Mutating a minibinder against a dinoflagellate SET domain protein

The target was a SET domain-containing protein from Dinophyceae, represented by this sequence: MAKGVHLVRSAAMKKQKQQSLKRSKPSDVQVRESTLRGAGNGLFAVSDFARGTLLPVPYKGRQLTLAQFKQLKDFRWCFQVQEGNCWAVDGKMLKVGNPLRWVNGARSPSQLRRVNVVGIKLEDGKAWYVTTKPVTAGSEFIIDYGPGYWKAYDEHWAKPERLRLKVKNLREALRAAQAKKGTAKKQEQLQEMLEDALDELDNSL

The starting binder had this sequence: MPKKFSDLSEPEQENIAFDVYEKVMKAREKNGIKPMTDEELDEFGEDLLKLPPSEIVKNLDTLVEKYLKR

All structures and outcomes described here were computed by structure prediction, and none was measured in an experiment.

1. The first candidate carried two binder mutations, L to Y at position 41 and E to K at position 43, both in helix 2. L41 had packed against target K60, while E43 had no lasting contact. The pair was predicted to enhance affinity and became the baseline. Y41 kept the K60 contact and hydrogen-bonded to the backbone of target G97, and binder D38 gained a salt bridge to K60. The tyrosine's longer reach and hydroxyl offered a plausible explanation, although neither mutation was tested alone.

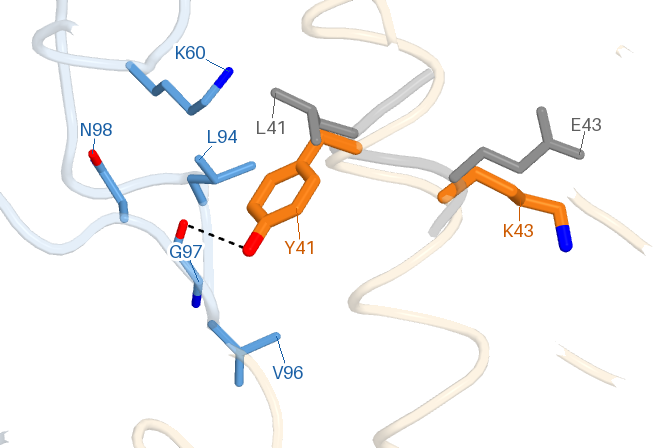
L to Y at position 41 and E to K at position 43, with old side chains gray, new ones orange, and target residues including K60 and G97 blue. Here and below, any dashes link polar atoms that lie close in one sampled model; the discussion ignores those that don't recur across predictions.

2. D to W at position 42 replaced a helix 2 residue that only grazed target L94. In the model, this form performed on a par with the baseline and was not kept. W42 lay against target G61 and M93, but the added packing apparently brought no net benefit.

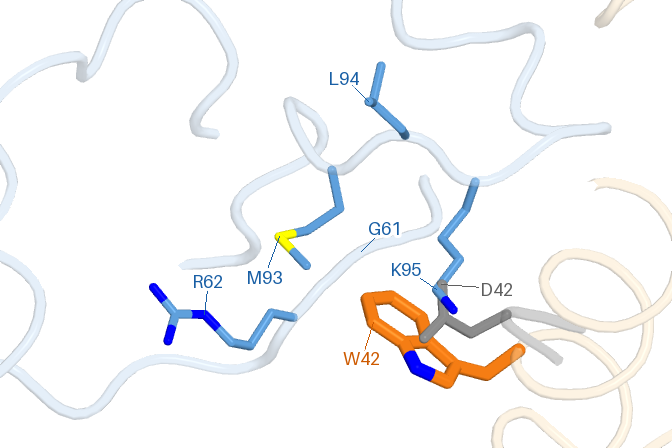
D to W at position 42, with target G61, M93 and L94.

3. F to W at position 18 enlarged a helix 1 side chain nestled among target P26, V29, V31, L43, G97 and P99. This candidate was predicted to bind far less tightly than the baseline and was discarded. It could not be placed reliably on the target, perhaps because the indole was too bulky for this nonpolar patch.

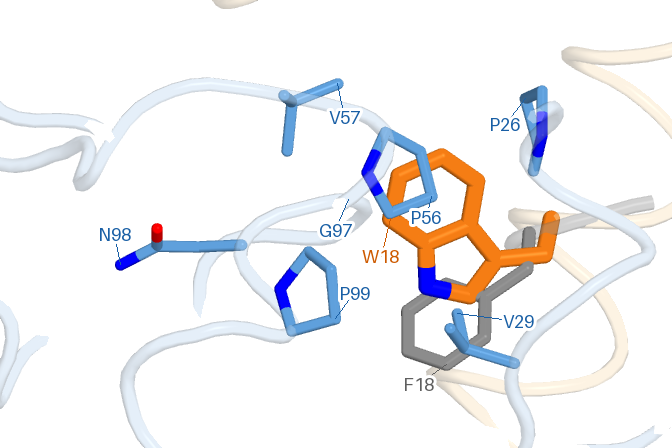
F to W at position 18, with target P26, V29, G97 and P99.

4. A to F at position 17 put a ring where a methyl group on helix 1 had touched target V96. Predicted engagement with the target intensified, and the mutation joined the baseline. F17 covered target V96 and G97, probably burying more nonpolar surface. Binder E14 also gained contact with target P99, and binder F18 with target P56 and V57.

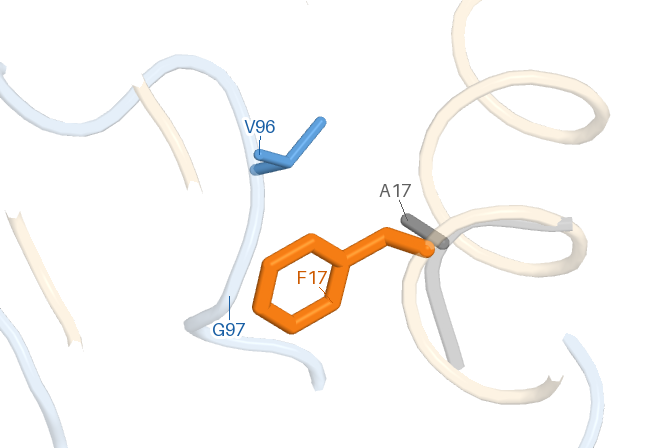
A to F at position 17, with target V96 and G97.

5. E to A at position 14 shortened a helix 1 residue that packed against target V31, V96, P99 and W102. The glutamate had also hydrogen-bonded to the target's G97 backbone and W102, and formed a salt bridge with its R101. The candidate was predicted to lower affinity and was set aside. A14 reached only V31, and neighbouring contacts shifted. The loss of the polar bonds probably contributed to the decline.

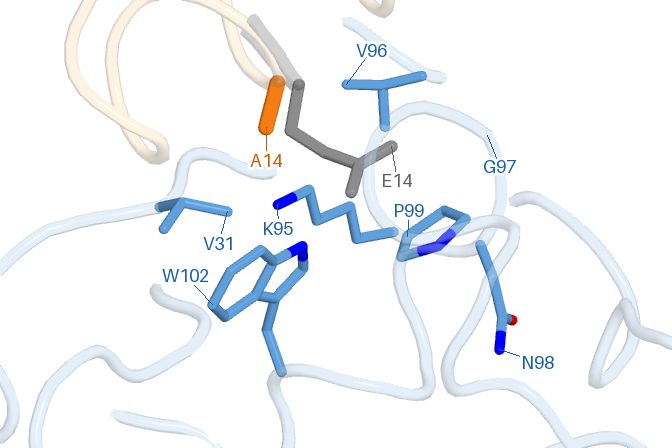
E to A at position 14, with target V31, G97 and W102.

6. N to I at position 15 removed a helix 1 amide that lay against target Q30 and V31 and hydrogen-bonded to the V31 backbone. The modelled form performed far worse than the baseline, so N15 stayed. No dependable bound arrangement emerged. An isoleucine side chain cannot hydrogen-bond, which suggested that the amide had helped to position the helix.

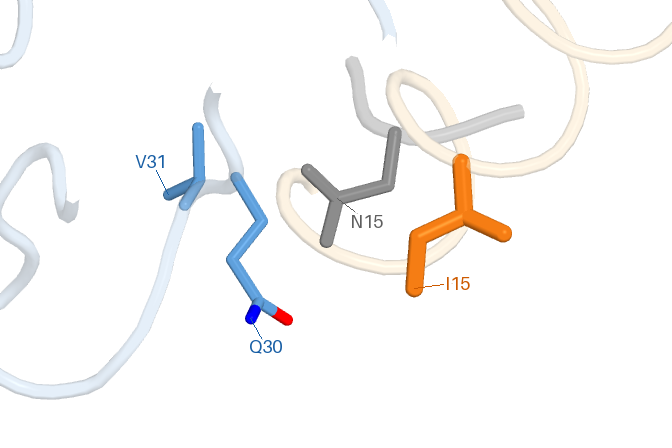
N to I at position 15, with target Q30 and V31.

7. F to L at position 18 replaced the ring that now touched target P26, V29, P56, V57 and P99. This candidate was computed to bind more tightly than the baseline and succeeded it. L18 retained only P26, V29 and P99. Taken with the tryptophan result, this suggested that fit mattered more here than breadth of contact.

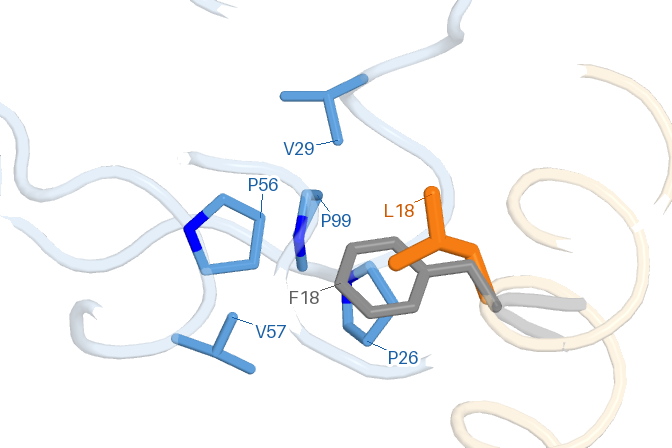
F to L at position 18, with target P26, V29 and P99.

8. L to F at position 18 was combined with L to N at position 49. L18 had rested on target P26, V29 and P99, and L49, in helix 2, on target K95 and V96. Predicted engagement faded sharply, and both leucines were retained. F18 met target P26, V57, G97 and P99, and binder F5 reached V96, but N49 made no persistent contact. Since the first mutation merely undid the previous gain, the large drop suggested a further cost from losing nonpolar packing at position 49.

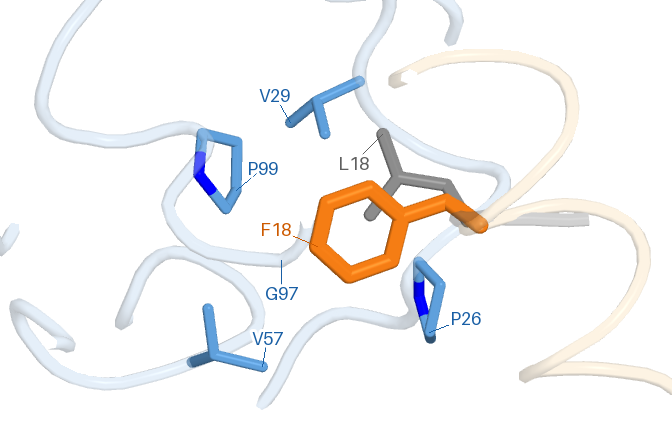
L to F at position 18, with target P26, V57, G97 and P99.

9. Y to L at position 21 exchanged a helix 1 ring that leaned on target P26. The mutation was predicted to preserve affinity, and the baseline stood. L21 also touched P26, so an aliphatic side chain seemed sufficient for this contact.

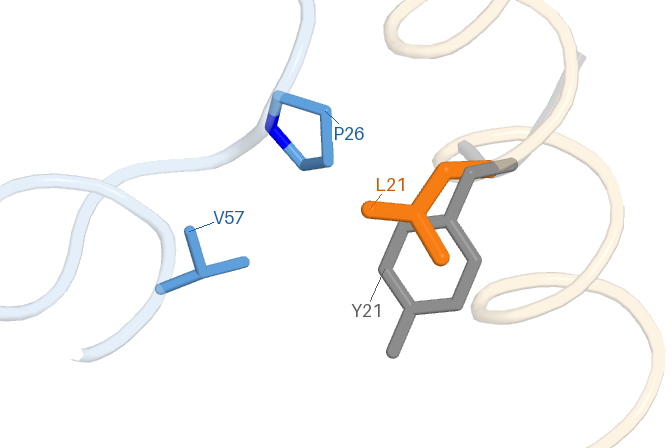
Y to L at position 21, with target P26 and V57.

10. P to V at position 53 altered a helix 3 residue with no sustained target contact. The modelled form performed better than the baseline and was carried forward. V53 likewise stayed off the target, so contacts did not explain the gain. An effect on the binder's own fold was possible, as proline restricts the backbone.

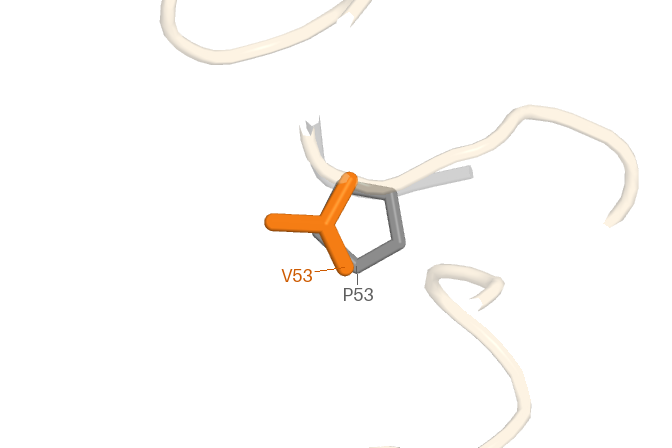
P to V at position 53, with no target residue near enough to be drawn.

11. D to I at position 38 removed a helix 2 carboxylate that formed salt bridges with target K60 and K126. This candidate was predicted to bind less tightly than the baseline and was dropped. I38 merely lay against K126, and nonpolar packing was probably a poor substitute for a negative charge between the lysines.

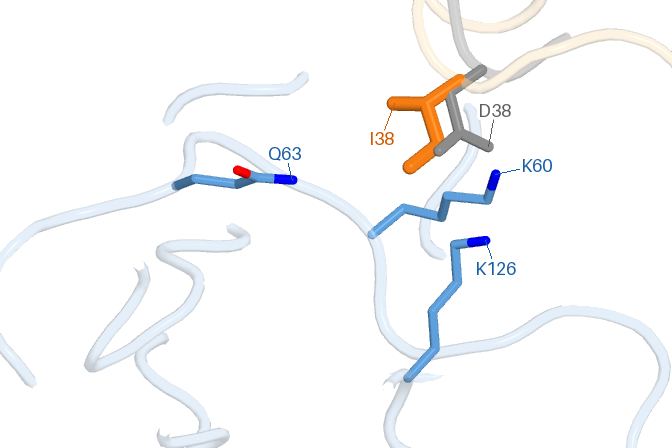
D to I at position 38, with target K60, Q63 and K126.

12. M to I at position 25 changed another helix 1 residue resting on target P26. Computed engagement remained steady, and M25 was kept. I25 still touched P26, and binder D42 gained a salt bridge to target K60 without evident benefit. Either nonpolar side chain appeared adequate.

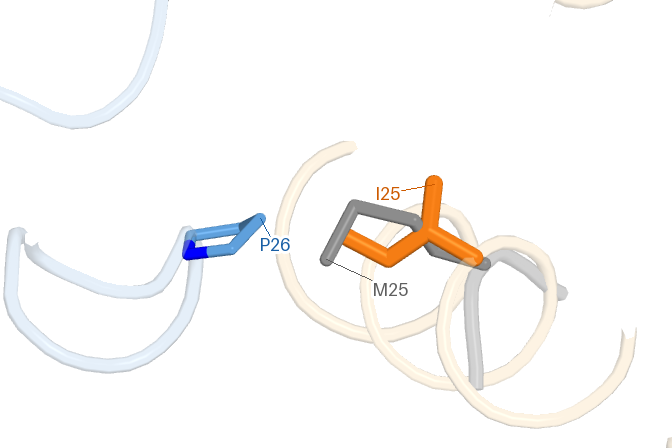
M to I at position 25, with target P26.

13. D to N at position 42 neutralized the aspartate that brushed target L94. The mutation was predicted to leave affinity about the same and was not adopted. N42 settled against L94. As with tryptophan earlier, the result implied that neither charge nor size mattered much here.

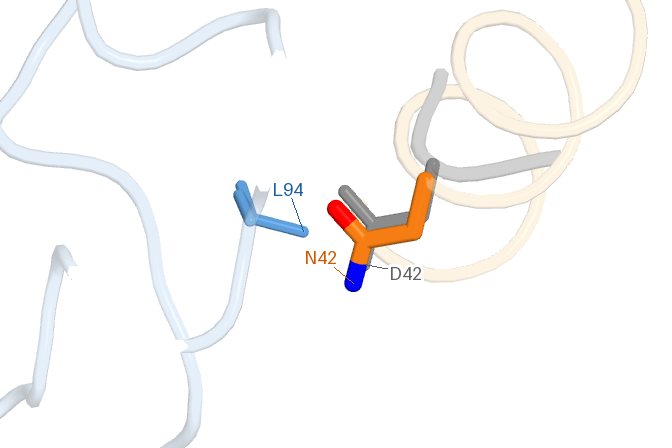
D to N at position 42, with target L94.

14. P to V at position 11 replaced a proline, early in helix 1, that contacted target V31 and W102. The modelled form performed about as well as the baseline, which remained in place. V11 touched target V31 and N41, while binder E10 lost its salt bridge to target R101. These changes were presumably minor or offsetting.

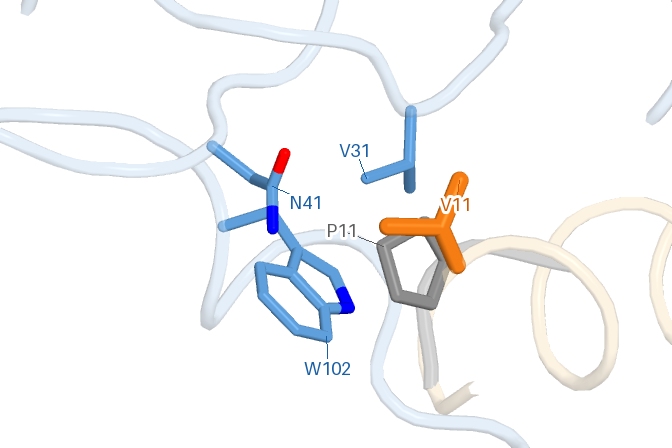
P to V at position 11, with target V31, N41 and W102.

15. E to Q at position 10 took the charge from the helix 1 residue that paired with target R101 and packed against target W102. This candidate was predicted to bind about as tightly as the baseline and was not retained. Q10 kept the packing and hydrogen-bonded to R101, so a neutral polar partner seemed to suffice.

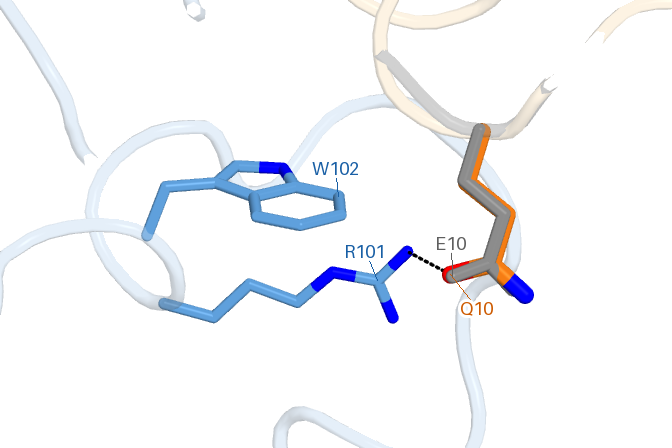
E to Q at position 10, with target R101 and W102.

16. K to N at position 26 shortened a helix 1 side chain that only skimmed target K25. Predicted engagement held steady, leaving the baseline unchanged. N26 had no regular contact with the target, consistent with a peripheral position that contributed little.

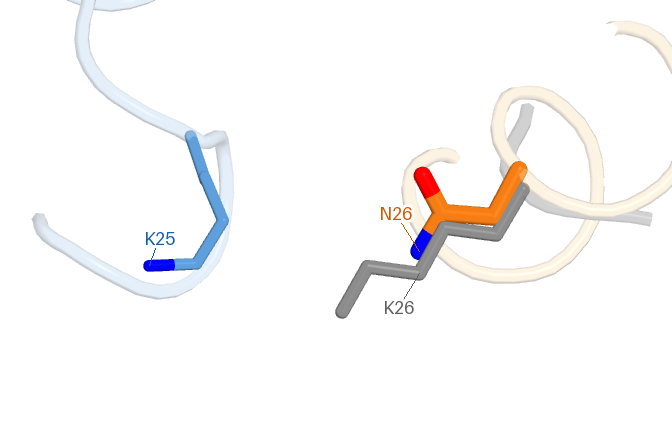
K to N at position 26, with target K25.

17. E to H at position 14 replaced the glutamate that lay against target V31, V96, P99 and W102 and hydrogen-bonded to W102 and the target's G97 backbone. The mutation was computed to lower affinity and was rejected. H14 kept the W102 bond and most of the packing, but lost P99 and bonded to the backbone of target K95 instead of G97. As alanine had also fallen short, the site appeared to prefer glutamate's reach or charge.

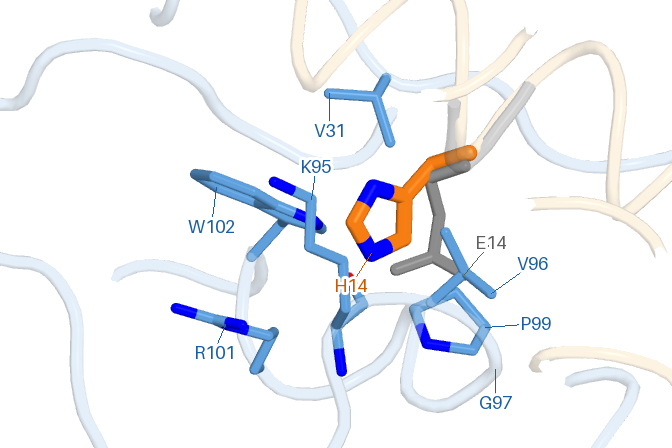
E to H at position 14, with target K95, G97, P99 and W102.

18. L to V at position 18 was paired with Y to N at position 21. L18 had contacted target P26, V29 and P99, and Y21 had shared P26. The modelled form performed far worse than the baseline, and neither mutation was kept. V18 reached only P26, which N21 scarcely met. The shorter side chains probably left this nonpolar surface poorly covered, though their effects could not be separated.

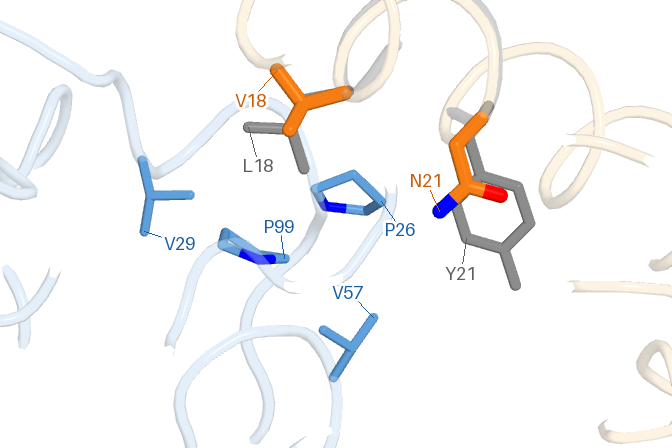
L to V at position 18 and Y to N at position 21, with target P26, V29, V57 and P99.

The best design was candidate 10, which was predicted to bind far better than the starting binder, with a confidently modelled interface. It carried the new residues F17, L18, Y41, K43 and V53.

Its sequence was: MPKKFSDLSEPEQENIFLDVYEKVMKAREKNGIKPMTDEEYDKFGEDLLKLPVSEIVKNLDTLVEKYLKR

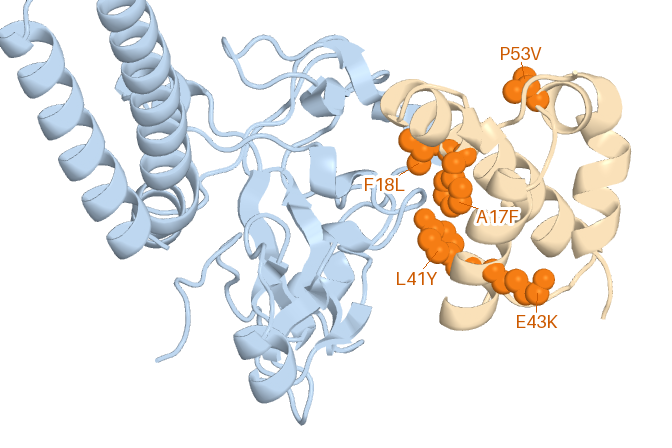
The whole final complex, with the target pale blue, the binder pale orange, and side chains that differ from the start shown as orange spheres.

For this target, the predictions favored polar anchors beside well-fitted nonpolar side chains on binder helix 1. Position 14 did best with glutamate, bonded to target G97 and W102, and position 15 with asparagine, bonded to the backbone of target V31. Position 17 benefited from an aromatic ring over target V96 and G97, whereas position 18 preferred the medium-sized leucine against target P26, V29 and P99. On helix 2, the models favored a negative charge at position 38 for target K60 and K126. With less certainty, because the mutations came in pairs, they also favored tyrosine at position 41 and leucine at position 49. Valine at position 53 helped without a steady target contact.

Binder positions 10, 11, 21, 25, 26 and 42 tolerated the single mutations tried. The predictions argued against replacing the polar anchors at positions 14, 15 and 38, placing an aromatic ring, especially tryptophan, at position 18, or shortening the side chains at positions 18 and 21 together.